Nanobody variants against a DUF4440 domain-containing protein

The target is a DUF4440 domain-containing protein from Gammaproteobacteria.

Target sequence: MEALKAKLIDLEECLFEPKVRGSIAELDKLLGDDFIEITAAGSQFDKQAALARLPFESPPLIQAQDYQLRMLAVDCAQLLYRATMVKAGETEASVSLRCSIWQLRNQQWQMVYHQGTYC

Starting nanobody sequence: QWQLVESGGGLVQAGGSLRLSCTASGFTSPVYAWGWYRQTAGNEREWVAFISDGGIIGYADSVKGRFTISRDNAKNTVYLQMNSLKPEDTAVYYCAARGSLEIDASWGQGTPVTVSS

Modelled complex:
Amino acid sequence: MEALKAKLIDLEECLFEPKVRGSIAELDKLLGDDFIEITAAGSQFDKQAALARLPFESPPLIQAQDYQLRMLAVDCAQLLYRATMVKAGETEASVSLRCSIWQLRNQQWQMVYHQGTYC
Amino acid sequence: QWQLVESGGGLVQAGGSLRLSCTASGFTSPVYAWGWYRQTAGNEREWVAFISDGGIIGYADSVKGRFTISRDNAKNTVYLQMNSLKPEDTAVYYCAARGSLEIDASWGQGTPVTVSS
Repeated sequence: MEALKAKLIDLEECLFEPKVRGSIAELDKLLGDDFIEITAAGSQFDKQAALARLPFESPPLIQAQDYQLRMLAVDCAQLLYRATMVKAGETEASVSLRCSIWQLRNQQWQMVYHQGTYC
Repeated sequence: QWQLVESGGGLVQAGGSLRLSCTASGFTSPVYAWGWYRQTAGNEREWVAFISDGGIIGYADSVKGRFTISRDNAKNTVYLQMNSLKPEDTAVYYCAARGSLEIDASWGQGTPVTVSS
């Protein structure tokens, strides 16, 4: 439980890093082919849209805290956390609650769902 | 200084074809990702296609089967072959590139494409 939680947090935070967000190849490994995101602003994107967007946007500063892990099945885990985000070129932070669902596929954990909700 | 220059835009009748090119100059690191976007007046830019340095390719649903993205690494150039053009494809087309050592993408100034019925 604690080792898996630490591993999934590391994977989640790889997706915050500008070098990972700028690499379609790294994103392709971390996101499942059926990935869906619902943004805090209420837009929905699939994996192809995420691969098209992330490398070409200015990366935000993201800090995450208060992680909780919930096992939904033996190979399916939910991470819940609080994110503080500052968009590039802005000084005002936004706070949101985040949900990610990770699944073990072919011996690799992949994110299949992400959702944010503004606080 | 990094510059992306698009070319190949113009006027074409519906059902026609155009080939867009985008050449990067001034890059000091490998380009890891290329993208094509388009924008109509009063709307946000929308993605059209992307290609990675490893050959991972994606297309927006609205262009899938009609457009083909490709690249020529020796020329630092990405292409967008646009076939079976529709009036709905009328837009300014932008090229974007992300370098391996850069935290931001670079964008071209855009090339207009007009598809008449």

Nothing here has been measured: both the structures and the outcomes are computed predictions.

The first variant, G54V, adds a small branched side chain in the binder's CDR2, where Gly54 has no lasting contact with the target. Carrying it, the modelled complex appears more stable than the starting one, and the variant becomes the incumbent, the design on which further changes are made. Val54 grazes the target's Ala25, and the binder's Tyr32 now rests against target Ser23. Valine may help by adding a little nonpolar contact or by making the loop less flexible.

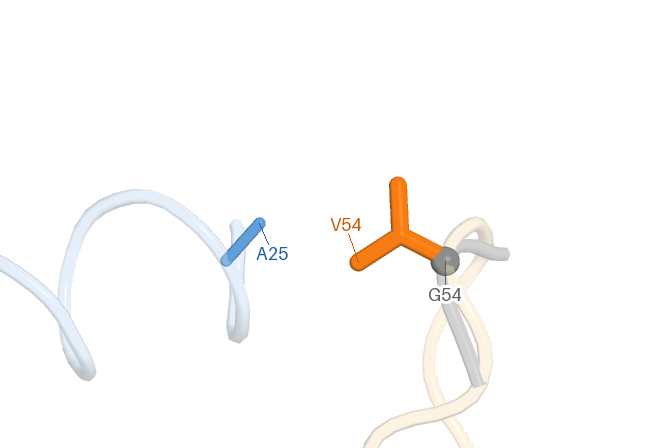
G54V beside target Ala25, with the old side chain in gray, the new one in orange and the target in blue. Each close-up shows one of several predicted models, with close polar atoms joined by dashes; the text counts only contacts that most of the models share.

S52P puts proline in place of Ser52, a CDR2 residue that sits against Ile24 on a target helix. The binder is predicted to be severely impaired in binding relative to the incumbent, so serine stays. The variant cannot be placed reliably on the target. Proline restricts the backbone and removes its amide hydrogen, which may distort this part of CDR2.

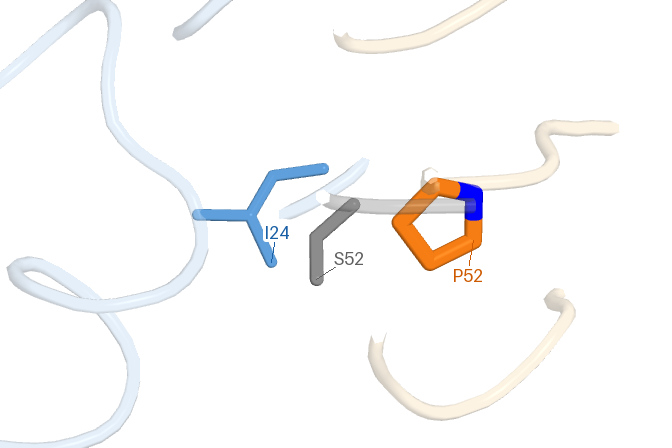
S52P next to target Ile24.

Y59V+A105P alters two binder loops. Tyr59 in CDR2 only brushes the target's Gln48, while Ala105 in CDR3 leans on target Phe56. Against the incumbent, this variant wins on predicted affinity, and both changes carry forward. Val59 makes no consistent contact, whereas Pro105 meets both Phe56 and Glu57 in the target's loop. The proline ring may add contact surface and steady CDR3, but neither change is tested alone, so the credit cannot be assigned.

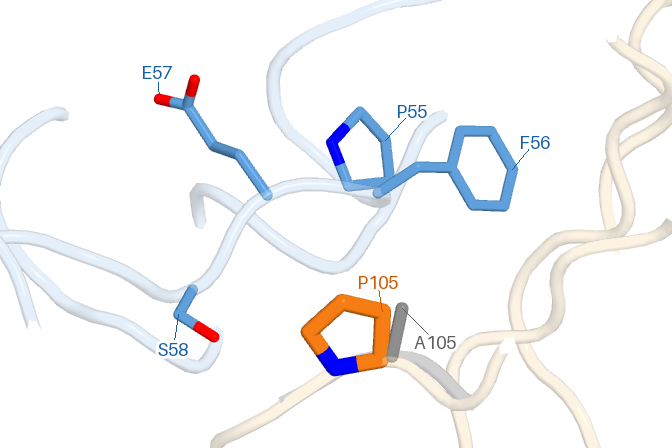
A105P with target Pro55, Phe56, Glu57 and Ser58.

D53M swaps a short acidic side chain for a long nonpolar one in CDR2, where Asp53 lightly touches the target's Ala25. The change is predicted to weaken binding greatly and is dropped. No dependable model of the complex emerges, and so faint an original contact does not explain the loss. The aspartate may matter more for the loop's own shape.

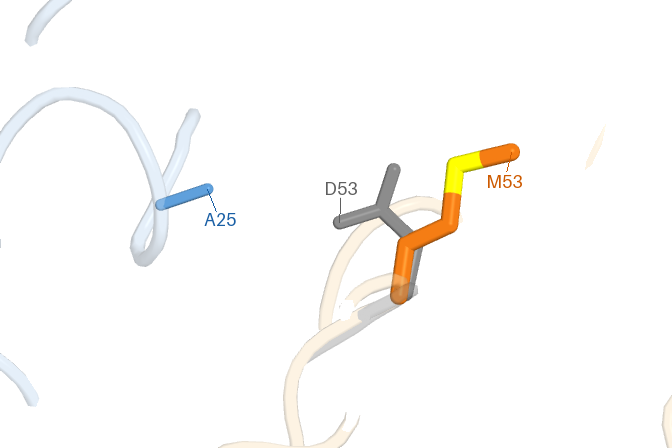
D53M overlaid on the incumbent's pose, near target Ala25.

Y32F+I56Y removes the hydroxyl from CDR1's Tyr32, which lies against target Ser23, and puts an aromatic ring at CDR2's Ile56, which contacts target Ile24, Ala25 and Asp28. In silico, the pair looks like a major downgrade, and the incumbent stands. The binder's position becomes uncertain. Tyrosine may be too bulky against the target helix, though this variant cannot separate the two changes.

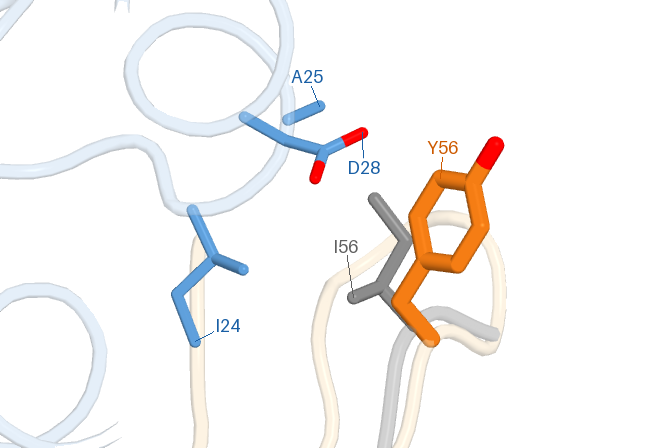
I56Y overlaid on the incumbent's pose, with target Ile24, Ala25 and Asp28.

D104Y replaces Asp104 in CDR3, which hydrogen bonds to the target's Ser58. The change leaves predicted affinity about where it is, and aspartate is kept. Tyr104 lies against target Ser58 and Pro59, but the hydrogen bond is gone, and the binder's Ile103 loses its own contact with Pro59. The ring's new packing probably just offsets what is given up.

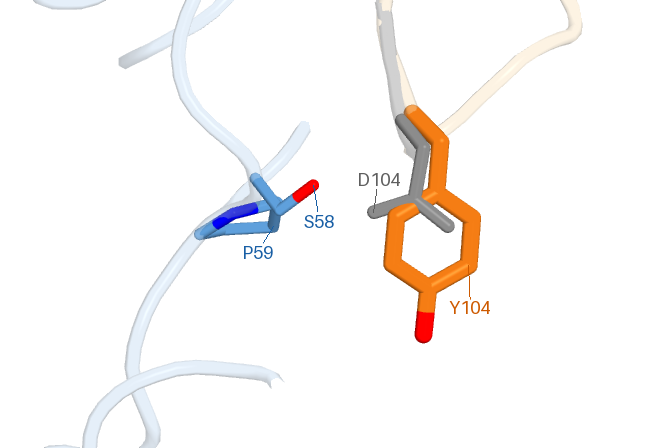
D104Y beside target Ser58 and Pro59.

G35N introduces a polar side chain at Gly35 in CDR1, which is just within reach of the target's Phe56. With it, the modelled complex appears far less stable than the incumbent, so glycine remains. There is no trustworthy structure to read new contacts from. A plausible reason is that glycine leaves room for the target's phenyl ring, and asparagine pushes an amide into that nonpolar space.

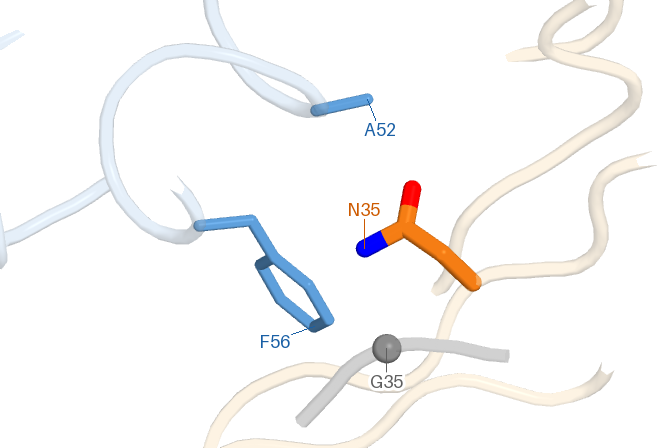
G35N with target Ala52 and Phe56.

A33L enlarges Ala33, a CDR1 residue that touches both Ile24 on the target's helix and Phe56 on its loop. The binder is expected to bind much more weakly than the incumbent, and the change is set aside. The prediction settles on no clear arrangement. Leucine suits these nonpolar neighbours chemically, so the likelier problem is size.

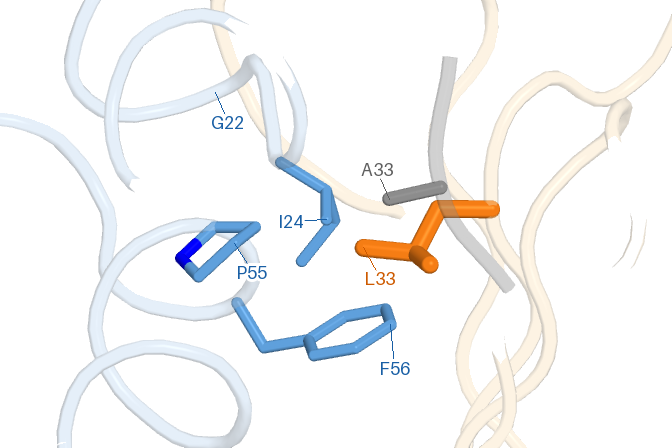
A33L among target Gly22, Ile24, Pro55 and Phe56.

A33I tries a different shape at the same binder position between target Ile24 and Phe56, with a side chain that branches closer to the backbone. This variant loses heavily to the incumbent on predicted affinity. Its placement is again unreliable. Moving the branch does not help, which suggests that the gap holds little more than alanine's methyl group.

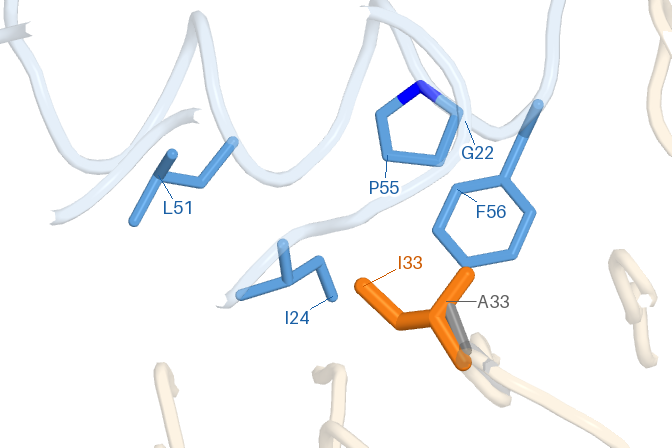
A33I overlaid on the incumbent's pose, with target Gly22, Ile24, Leu51, Pro55 and Phe56.

A33R puts a long, flexible, positively charged side chain where the binder's alanine meets target Ile24 and Phe56. It is computed to weaken binding sharply, and Ala33 stays. No convincing complex is found. Burying a charge could add to the cost, but extra bulk is what leucine, isoleucine and arginine share, making crowding the simplest reading of all three.

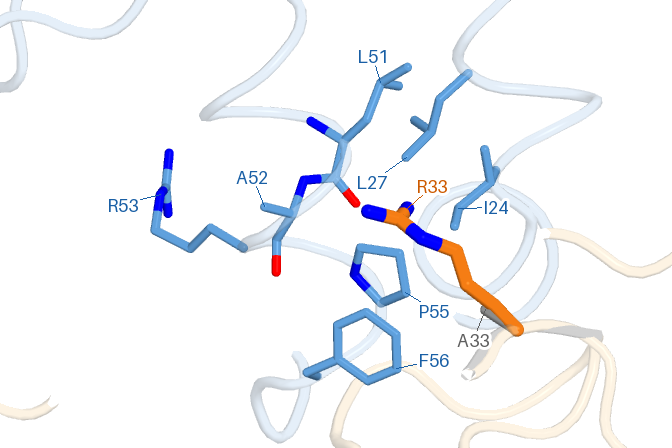
A33R overlaid on the incumbent's pose, with target residues including Ile24, Leu51, Ala52 and Phe56.

F50Q exchanges an aromatic ring for a polar amide in CDR2. Phe50 spans two helical stretches of the target, touching Ile24 on one and Gln48, Leu51 and Ala52 on the other. In the model this looks like a steep downgrade, and it is not kept. The new contacts cannot be established, but glutamine probably lacks the broad nonpolar face needed to cover this patch.

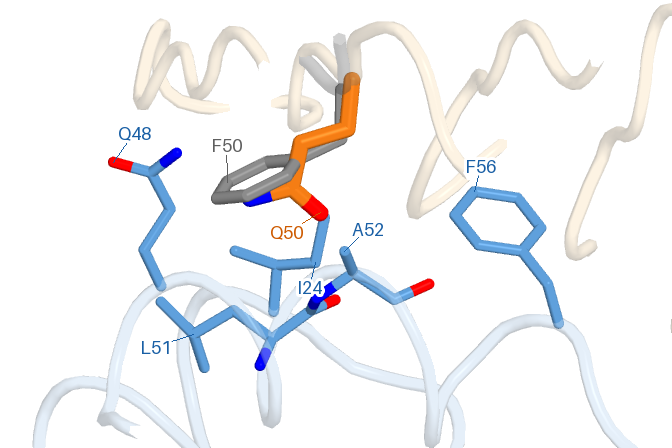
F50Q with target Ile24, Gln48, Leu51, Ala52 and Phe56.

G58Y places a large ring at Gly58 in CDR2, which makes only glancing contact with the target's Gln48. The change greatly lowers predicted affinity, leaving the incumbent in place. How the variant would sit on the target is unclear. Tyrosine may not fit here, or the backbone may need glycine's freedom; a light contact does not always mean there is space to fill.

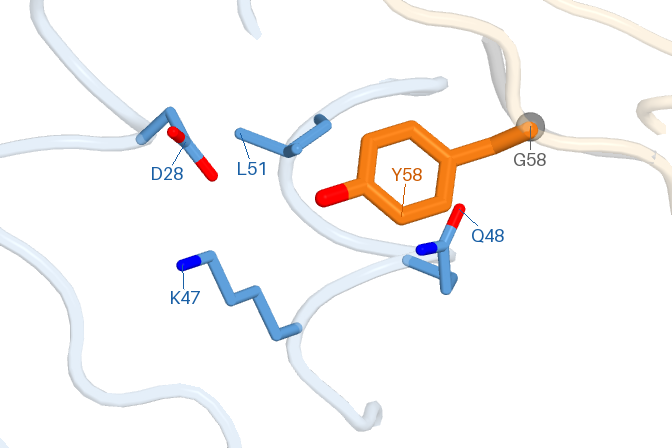
G58Y overlaid on the incumbent's pose, with target Asp28, Lys47, Gln48 and Leu51.

I56Y now comes alone, replacing the CDR2 isoleucine that rests on target Ile24, Ala25 and Asp28. The computed complex appears much less stable than the incumbent, so Ile56 is retained. The binder has no well-defined position, perhaps because the longer, flat tyrosine cannot nestle against the helix as isoleucine does. This change is enough to account for the result of Y32F+I56Y, and the effect of Y32F remains unknown.

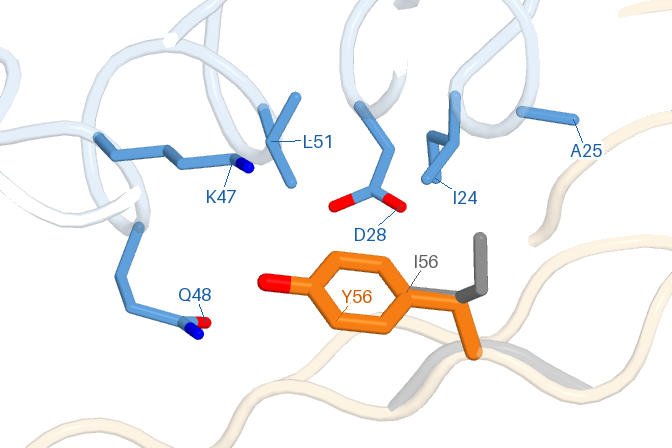
I56Y overlaid on the incumbent's pose, with target residues including Ile24, Ala25, Asp28 and Leu51.

Y32N+F50T trades two of the binder's aromatic residues for smaller polar ones. Tyr32 contacts target Ser23, and Phe50 covers target Ile24, Gln48, Leu51 and Ala52. Relative to the incumbent, predicted binding is badly impaired, and the pair is discarded. The modelled arrangement is too uncertain to interpret. Given F50Q, the loss of Phe50 is the natural suspect, although this variant alone cannot show that.

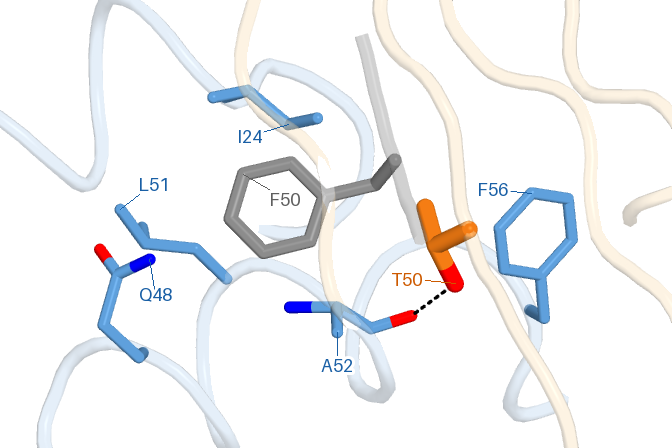
F50T with target Ile24, Gln48, Leu51, Ala52 and Phe56.

Y32N by itself removes the CDR1 ring that lies against target Ser23. This variant beats the incumbent on predicted affinity and takes its place. Asn32 only skims the target's Gly22, so the contacts do not explain the gain. A small polar residue may suit the loop's shape or this edge of the interface better. The result also points to F50T as the damaging half of the previous pair.

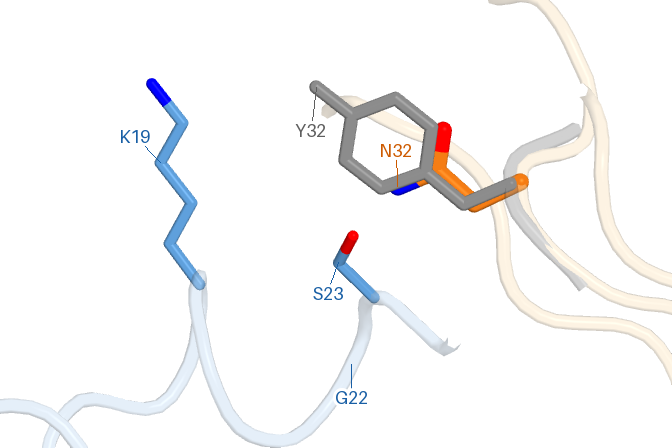
Y32N near target Lys19, Gly22 and Ser23.

G35P replaces the binder's Gly35, in faint contact with target Phe56, with a conformationally restricted residue. It is predicted to weaken binding drastically, and the incumbent holds. No reliable binding geometry results. Proline may disturb the local backbone, and like asparagine it takes up space that glycine leaves open beside the target's ring.

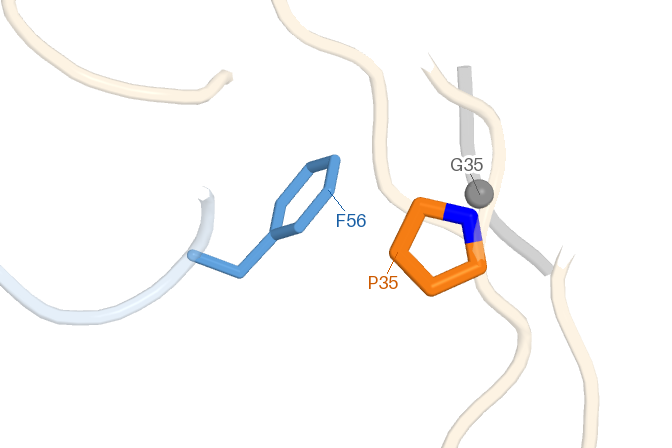
G35P beside target Phe56.

The best design overall carries Y32N+G54V+Y59V+A105P. It is predicted to bind far better than the starting nanobody, and its interface is modelled with confidence.

Final sequence: QWQLVESGGGLVQAGGSLRLSCTASGFTSPVNAWGWYRQTAGNEREWVAFISDVGIIGVADSVKGRFTISRDNAKNTVYLQMNSLKPEDTAVYYCAARGSLEIDPSWGQGTPVTVSS

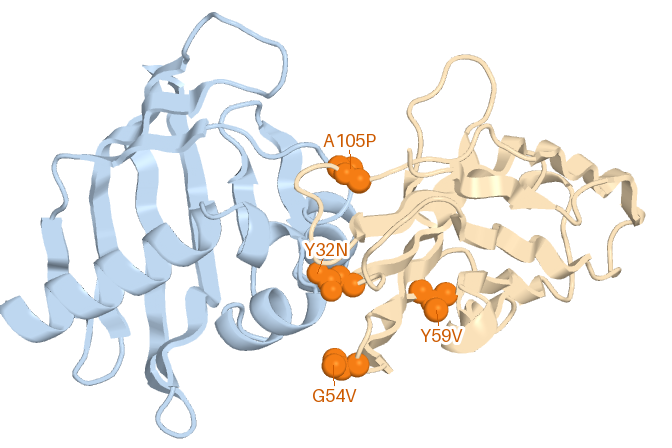
The whole final complex, with the target in pale blue, the binder in pale orange and the side chains changed by Y32N+G54V+Y59V+A105P as orange spheres.

The predictions favor a binder that fits closely around two nonpolar target residues, Ile24 and Phe56. The binder's Ala33 touches both. Its Phe50, Ser52 and Ile56 also meet Ile24, while its Tyr37, Ala96, Pro105 and Trp107 gather around Phe56. The aromatic faces of binder Trp47 and Phe50 cover the target helix from Gln48 to Ala52. Hydrogen bonds complete the fit: binder Tyr37 reaches the target backbone at Ala52, Arg98 at Pro18 and Pro55, and Trp107 at Phe56, and binder Asp104 pairs with target Ser58. Binder positions 37, 47, 96, 98 and 107 are never varied, so their importance is inferred from contacts alone.

In the binder's core, the predictions favor keeping alanine at 33, glycine at 35, phenylalanine at 50 and isoleucine at 56. Around it, they favor asparagine at 32, valine at 54, and valine at 59 together with proline at 105, while position 104 accepts aspartate or tyrosine. They argue against extra bulk at 33, 35, 56 or 58, a smaller polar residue at 50, proline at 35 or 52, and methionine at 53. Among these variants, the predicted gains come from adjusting the rim while leaving the close fit at the centre intact.